The binder in this tutorial covers a patch of beta strands and an adjoining loop on fructose-6-phosphate aldolase from Bacteroidota. The strands present hydrophobic side chains beside a glutamine and an arginine, while the loop offers a phenylalanine. The binder is a nanobody of 115 residues, and numbering runs sequentially along each chain rather than following an antibody scheme.

Target sequence: MYLIKVKGVAKIPDYVQLRDDSFTLLAYFRVDRPDKSLEKIGLGDKLSYIMAIVRDLPFGQIKKIEL

Starting nanobody: QVQLVESGGALVQPGGSLRLSCAASGFTDSFYALRWYRQAPGKEREWVAGMLIPFGLTSYEDSVKGRFTISRDDARNTVYLQMNSLKPEDTAVYYCNVDNYNEYWGQGTQVTVSS

The two are predicted to dock like this:
């Protein structure tokens, strides 16, 4: 599974893409509002783990994660 | 509007090679997946290979690893699928796909591997 941190431009907020190993987009969410999107795909219990990684991930970068 | 156009499909002998092209237009997103799928008659569409833009990270279905290579021409917004050591079981319509907030498909290009 992959996390991608995307810098917002103009009025678009900063956000994260979550993709599987085939690169299918599983979810995307604002960095400041992750909870509902992660709950929707059954990852609500991983919120703290994912957001700790997102906090340290530079914009425009990708991180492979295991869940 | 986003458009995907595949080309390069042909009839080829077993052991031969083909290069498919997927030209993307009307697409403005910076972070997306470009993928190849194929569908043989009477079968479900199956994933073949993918590239994650702009990172150039690639992934392949096990049966094509070492034979197929996905690559990109950054200047032309075109992705290629180089297919080597082709087998009759590779016969299918090959589709280009973009996966982002919406999913987009091309019309397909026919590849036939037959002696």
């Amino acid at each position: 599974m992959y996390l991608i941190k995307v810098k917002g431009v103009a009025k678009i907020p900063d956000y994260v893409q979550l993709r599987d190993d085939s690169f299918t987009l599983l979810a995307y969410f604002r960095v400041d509002r992750p909870d509902k999107s992660l709950e929707k795909i059954g990852l609500g219990d991983k919120l703290s783990y994912i957001m700790a990684i997102v906090r340290d991930l530079p914009f425009g970068q990708i991180k492979k994660i295991e869940l | 509007q986003v458009q995907l156009v595949e080309s390069g499909g042909a009839l080829v002998q077993p052991g031969g090679s083909l290069r498919l092209s997927c030209a993307a237009s009307g697409f403005t997103d910076s972070f997306y997946a470009l993928r190849w799928y194929r569908q043989a008659p009477g079968k479900e569409r199956e994933w073949v290979a993918g590239m994650l833009i702009p990172f150039g990270l690639t992934s392949y279905e096990d049966s094509v690893k070492g034979r197929f290579t996905i690559s990109r021409d950054d200047a032309r917004n075109t992705v290629y699928l180089q297919m080597n050591s082709l087998k009759p079981e590779d016969t299918a319509v090959y589709y280009c796909n973009v996966d982002n907030y919406n999913e987009y498909w091309g019309q397909g290009t026919q590849v036939t591997v037959s002696s």

All structures and binding effects here are model predictions, so experiments might show something different.

At the start, the binder's Ala33, Leu52, Leu57 and Ser59 gather around target Phe23, while its Arg35 and framework Trp47 meet target Thr24 and Ser22, respectively. Phe31 of CDR1 and Phe55 of CDR2 lie on the strands around target Ile4. In CDR3, Asp99 and Asn100 engage target Arg19, and Tyr101 reaches target Tyr28. This design is the first lead, and each trial modifies whichever design currently leads.

Trial 1 is Y101R. Relative to the current lead, it makes the nanobody an equivalent binder in the prediction. Tyr101 hydrogen-bonds to target Tyr15 and Gln17 and rests against Tyr15, Leu25 and Tyr28. Arginine keeps only Tyr28, now with a hydrogen bond, and the binder's Asp99 loses its salt bridge to target Arg19 and its contact with Thr24. The tyrosine's broad reach therefore seems replaceable, but the lead stays as it is.

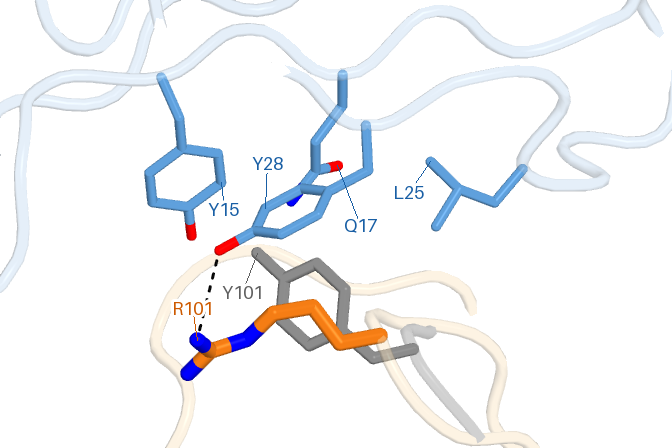
Y101R is shown with the old side chain in gray, the new one in orange, and target Tyr15, Gln17, Leu25 and Tyr28 in blue. Each close-up shows one of several predicted models, with close polar atoms joined by dashes; some don't hold up in repeat predictions, and the text doesn't count them.

In trial 2, the predicted effect of S59H on binding, judged against the current lead, is neutral. Histidine preserves this CDR2 position's hydrogen bond to the backbone of target Asp21 and its contact with Phe23. It also leans on Asp21, while the binder's Asp99 slips away from target Thr24. Ser59 is retained.

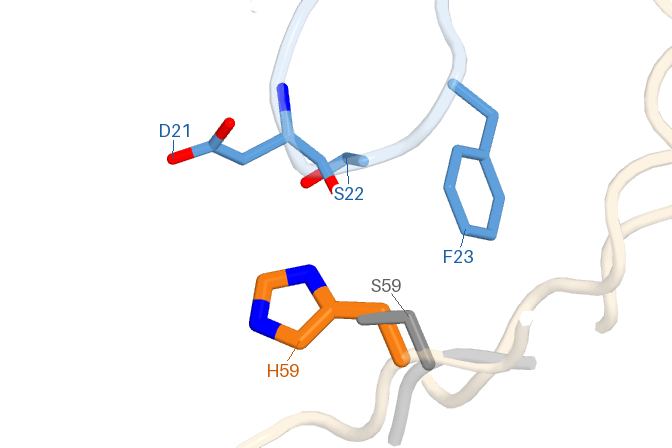
S59H is shown beside target Asp21, Ser22 and Phe23.

Trial 3 combines F31Y+Y101I. If the pair goes ahead, the current lead is expected to be outperformed as a binder. Tyr31 keeps a ring against target Ile4 and Val6 and the backbone hydrogen bond to Gln17, but leaves Gly60. Ile101 touches only target Tyr28, and the binder's Asp99 loses contact with target Thr24. These losses do not explain the gain, and neither substitution can take the credit alone. Both enter the new lead.

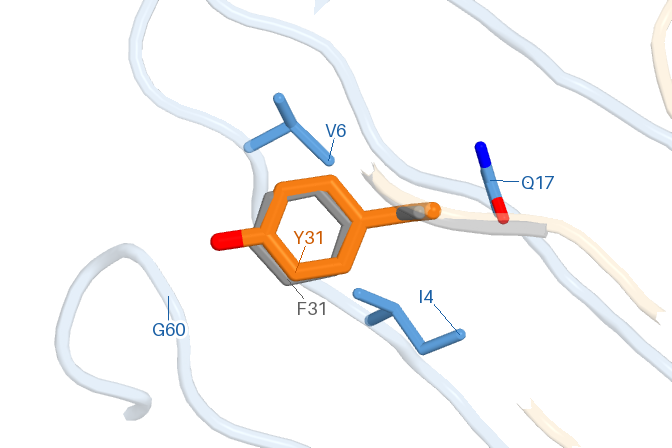
F31Y is shown with target Ile4, Val6, Gln17 and Gly60.

Carrying Y31I+T58D in trial 4, the nanobody is predicted to bind more weakly than the current lead. Ile31 still meets target Ile4 but loses Val6 and the backbone bond to Gln17, and the binder's Phe55 loses target Gln61. Position 58 in CDR2 only grazes target Phe23 with either side chain. A branched residue may cover the strands less well than a ring, although the added charge could also matter. The pair is dropped.

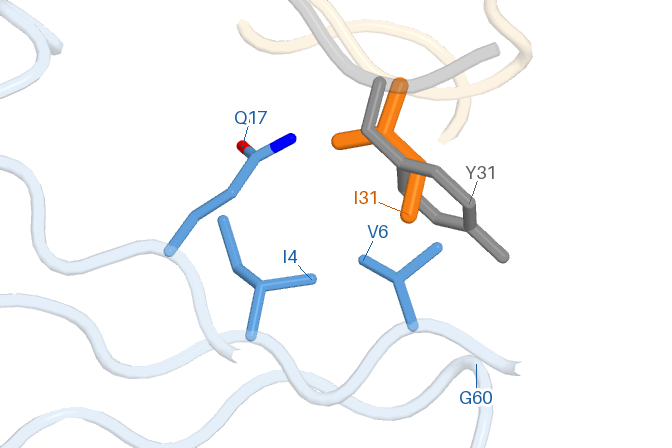
Y31I is shown with target Ile4, Val6, Gln17 and Gly60.

Trial 5 brings A33Y+M51L, which, from what the model says, likely diminishes binding greatly. In the lead, the small Ala33 sits against target Phe23, which Met51 of CDR2 hardly reaches. The variant cannot be placed reliably, so its contacts are unknown. A tyrosine might crowd the space that Phe23 occupies, but its effect is not isolated. Neither substitution is kept.

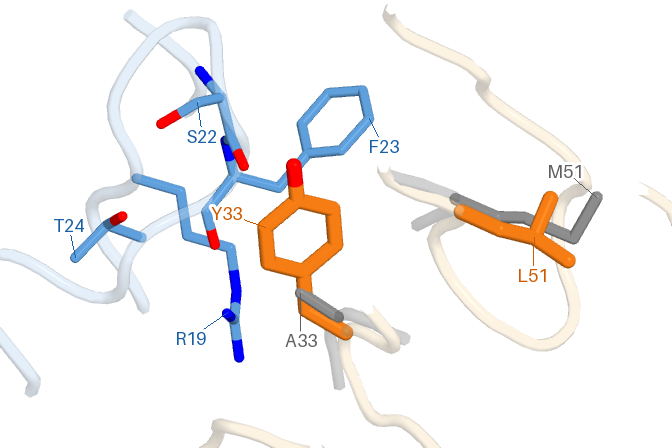
A33Y+M51L is laid onto the earlier design's pose, near target Arg19, Ser22, Phe23 and Thr24.

Relative to the current lead, I101V in trial 6 gives a binder of about the same predicted strength. Valine is a carbon shorter than isoleucine yet still rests on target Tyr28, suggesting that a modest hydrophobic contact suffices here. Ile101 stays.

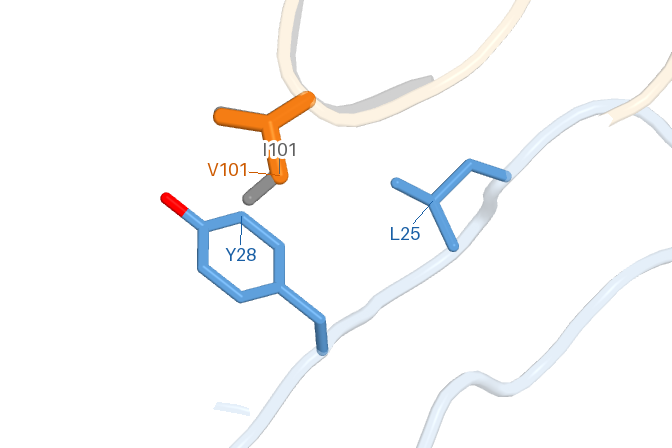
I101V is shown beside target Leu25 and Tyr28.

In trial 7, the computed effect of R35N+L57A on binding, judged against the current lead, is a large reduction. The lead's Arg35 hydrogen-bonds to target Thr24, and its Leu57 lies against target Tyr2 and Phe23. No dependable bound structure emerges for the variant. Shortening both side chains plausibly loosens the hold on the target loop, though their shares cannot be separated. The lead is unchanged.

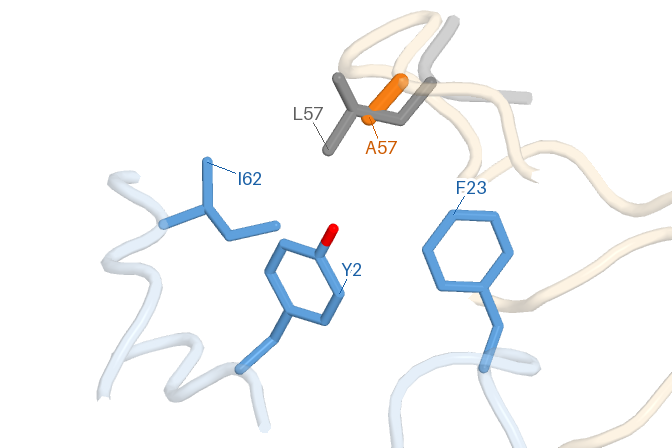
L57A is shown with target Tyr2, Phe23 and Ile62.

Trial 8 is D99N. If it goes ahead, the model expects the current lead to be surpassed as a binder. Asparagine exchanges the salt bridge with target Arg19 for a hydrogen bond, preserves the backbone-mediated bonds with Arg19 and Leu25, and adds contact with Thr24. The binder's Arg35 also gains a hydrogen bond to the backbone of target Ser22. A neutral amide may suit this spot because it costs less to remove from water than a carboxylate, a cost that salt bridges do not always repay. Asn99 joins the lead.

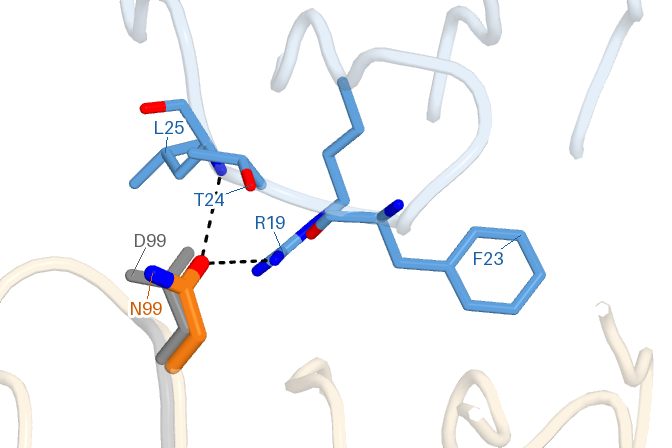
D99N is shown with target Arg19, Phe23, Thr24 and Leu25.

With A33W+N100Q in trial 9, the nanobody is modelled as a far weaker binder than the current lead. Before the change, Ala33 touches target Phe23, and Asn100 hydrogen-bonds to target Gln17 and Arg19. Afterward, the binding geometry is too uncertain to read. Bulk at position 33 is again a suspect, though again it arrives with another substitution. Both are discarded.

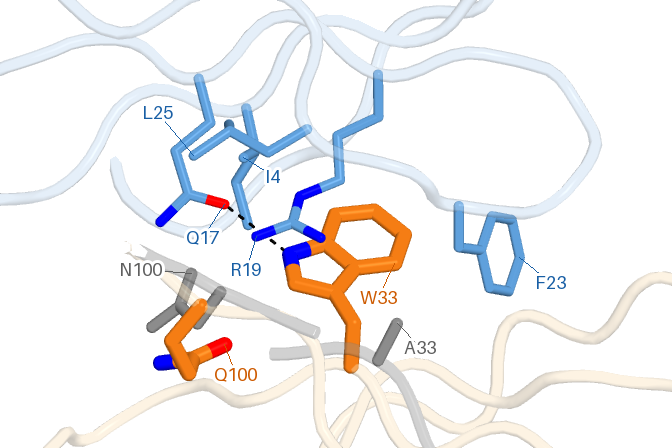
A33W+N100Q is shown with target Ile4, Gln17, Arg19, Phe23 and Leu25.

Trial 10 pairs P54A+N100R, and by the model's account this likely enhances binding. Position 54 in CDR2 makes no lasting target contact as proline or alanine. Arg100 replaces the asparagine's hydrogen bonds to target Gln17 and Arg19 with a backbone bond to Arg19, and the binder's Leu52 loses its contact with that arginine. The contacts offer no clear explanation, though altered loop shape is a possibility. Both substitutions are carried forward.

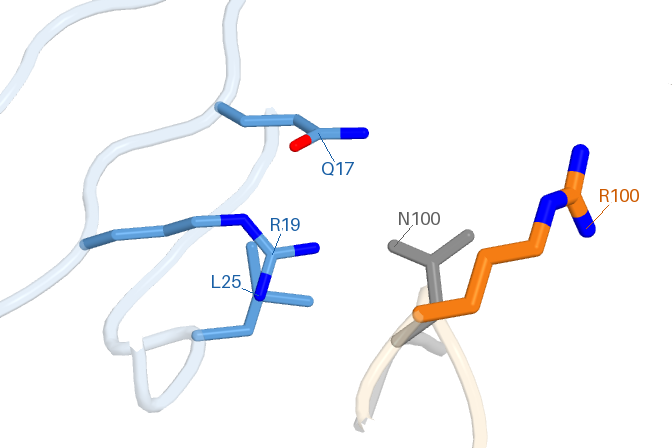
N100R is shown beside target Gln17, Arg19 and Leu25.

Compared with the current lead, Y32G in trial 11 makes the nanobody a poorer binder in the prediction. This CDR1 position only brushes target Arg19 before and after. Elsewhere, the binder's Ala33 loses target Phe23, and its Arg100 loses the backbone bond to target Arg19 while its Tyr31 gains one. Tyr32 may support the binding loops in a way that flexible glycine cannot, and it remains in the lead.

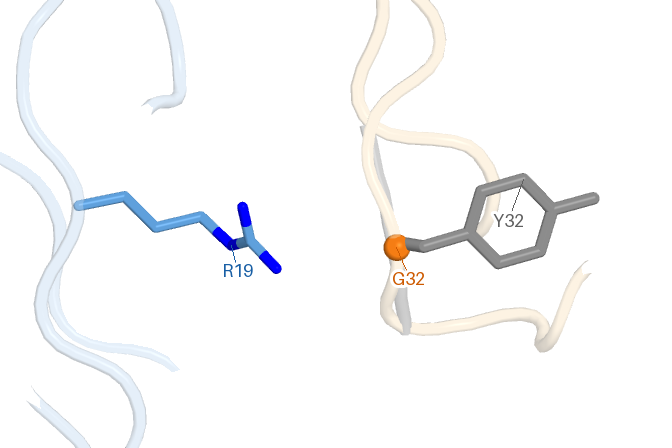
Y32G is shown near target Arg19.

In trial 12, the effect of Y31D on predicted binding, set against the current lead, is a steep reduction. Aspartate keeps the backbone bond to target Gln17 but abandons Ile4 and Val6. The binder's Leu52 regains contact with target Arg19, while its Arg100 loses the backbone bond there. This lone substitution shows that side chain 31 matters, probably because a short, charged group is a poor cover for a hydrophobic patch. Tyr31 stays.

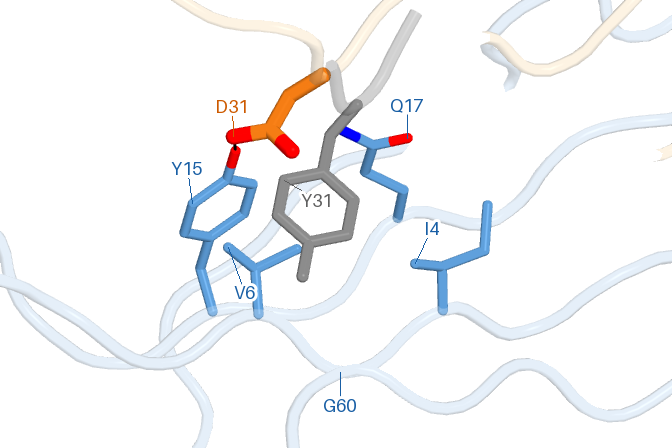
Y31D is shown with target Ile4, Val6, Tyr15, Gln17 and Gly60.

Trial 13 is Y31I+I101L. If the pair goes ahead, the current lead is predicted to remain the better binder. Ile31 now touches only target Val6, losing Ile4 and the backbone bond to Gln17, while Leu101 meets target Gln17 as well as Tyr28. As in trial 4, isoleucine spans just part of the patch that tyrosine covers, which points to position 31 without isolating it. The pair is set aside.

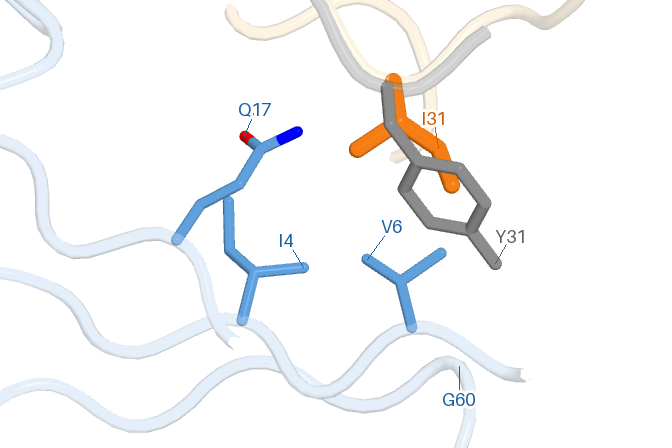
Y31I is shown beside target Ile4, Val6, Gln17 and Gly60.

Carrying G50W in trial 14, the nanobody is expected to bind far more weakly than the current lead. Gly50 of CDR2 lies at the very edge of contact with target Phe23, and the model finds no trustworthy placement for the variant. There is probably no room for an indole ring so near the target loop. Gly50 is kept.

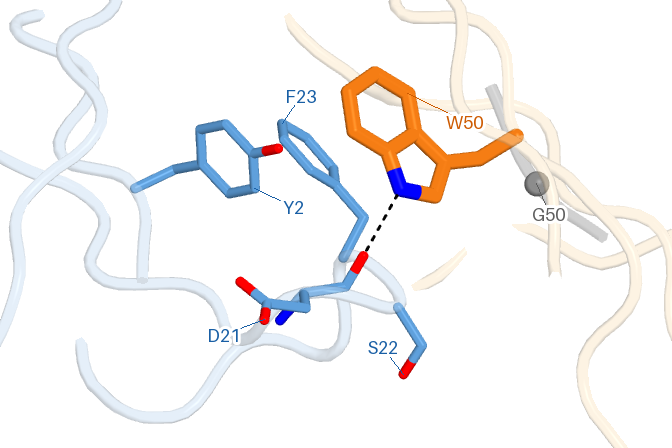
G50W is shown with target Tyr2, Asp21, Ser22 and Phe23.

From what the model says, L52Y in trial 15 likely diminishes binding. Tyrosine keeps the leucine's contacts with target Ile4 and Phe23, adds Arg19, and hydrogen-bonds to Gln17. The richer contacts do not account for the decline, which might reflect strain or the cost of burying a hydroxyl. The lead keeps Leu52.

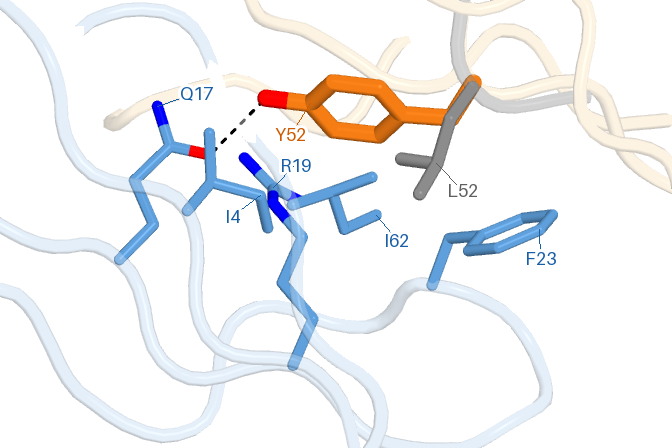
L52Y is shown with target Ile4, Gln17, Arg19, Phe23 and Ile62.

Relative to the current lead, N99S in trial 16 yields an equivalent binder in the model. Serine maintains the hydrogen bonds to target Arg19 but loses the one to the Leu25 backbone. The binder's Tyr31 gains target Gly60, and its Arg35 meets target Phe23 as Ala33 lets go. The tie fits the idea that position 99 suits a neutral polar residue. Asn99 remains.

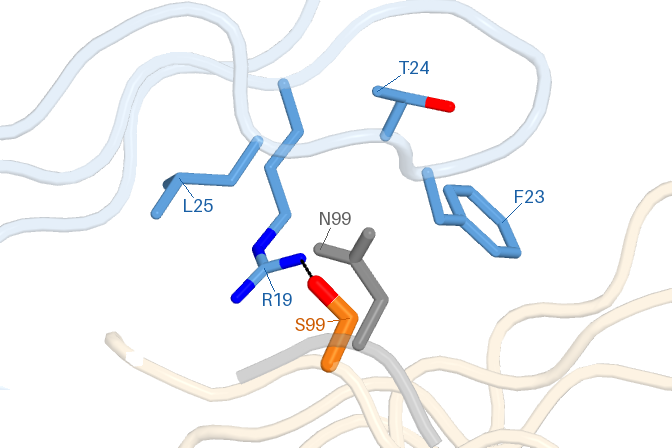
N99S is shown with target Arg19, Phe23, Thr24 and Leu25.

In trial 17, the modelled effect of D29F+Y31L on binding, judged against the current lead, is a large reduction. In CDR1, Asp29 skims target Tyr15, whereas Phe29 finds no stable partner. Leu31 leaves target Ile4 and Val6 and loses the Gln17 bond, only grazing Gln17 and Arg19. The binder's Ala33, Arg35 and Arg100 also lose their respective links to target Phe23, Ser22 and Arg19. Losing the ring at position 31 may unsettle the wider interface, though Phe29 could contribute. Neither is adopted.

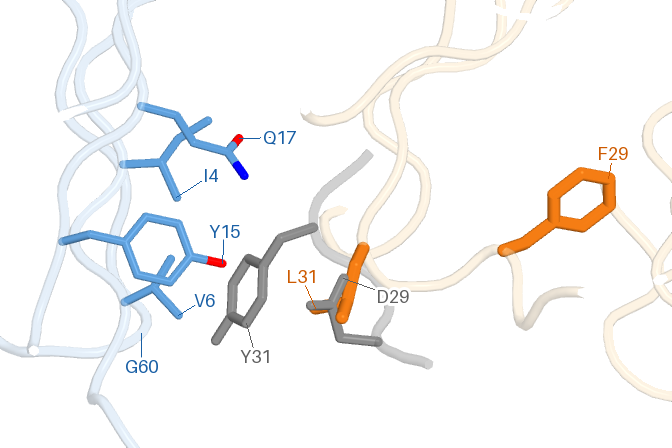
D29F+Y31L is shown with target Ile4, Val6, Tyr15, Gln17 and Gly60.

Trial 18 is M51I. If it goes ahead, the current lead is expected to be matched as a binder. Both side chains make only glancing contact with target Phe23, so this hydrophobic exchange probably changes little at the interface. Met51 stays.

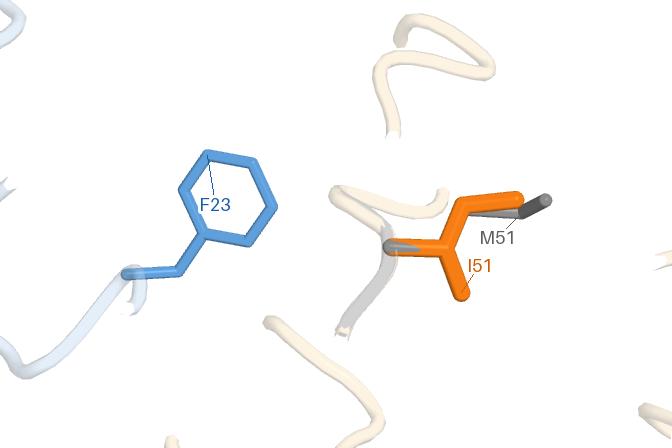
M51I is shown near target Phe23.

The best design overall is the lead from trial 10. It carries F31Y+P54A+D99N+N100R+Y101I, has a confidently modelled interface, and is predicted to bind far better than the starting nanobody.

Final nanobody: QVQLVESGGALVQPGGSLRLSCAASGFTDSYYALRWYRQAPGKEREWVAGMLIAFGLTSYEDSVKGRFTISRDDARNTVYLQMNSLKPEDTAVYYCNVNRINEYWGQGTQVTVSS

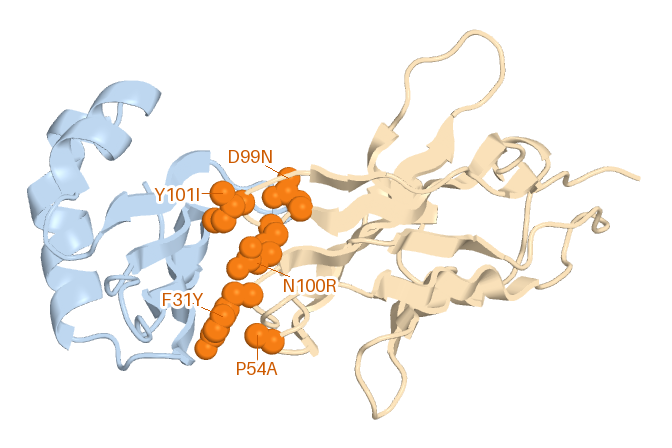
The whole final complex is shown with the target in pale blue, the binder in pale orange, and the side chains that differ from the start as orange spheres.

Against this target, the predictions favor an aromatic residue at binder position 31 to cover target Ile4 and Val6, with the binder's hydrophobic Leu52 and Phe55 alongside. Around the target's Phe23 loop, they favor keeping the binder's small Ala33 and Gly50, its hydrophobic Leu57 and its hydrogen-bonding Arg35, while position 59 accepts serine or histidine. Facing target Arg19, neutral asparagine or serine is preferred to aspartate at binder position 99, and Arg100 is supported only in combination with Ala54. At binder position 101, isoleucine or valine is enough to meet target Tyr28.

The predictions argue against aspartate at binder position 31, glycine at 32, tryptophan at 50 and tyrosine at 52. Less directly, paired substitutions warn against aliphatic residues at 31, large rings at 33, and shortening 35 and 57 together.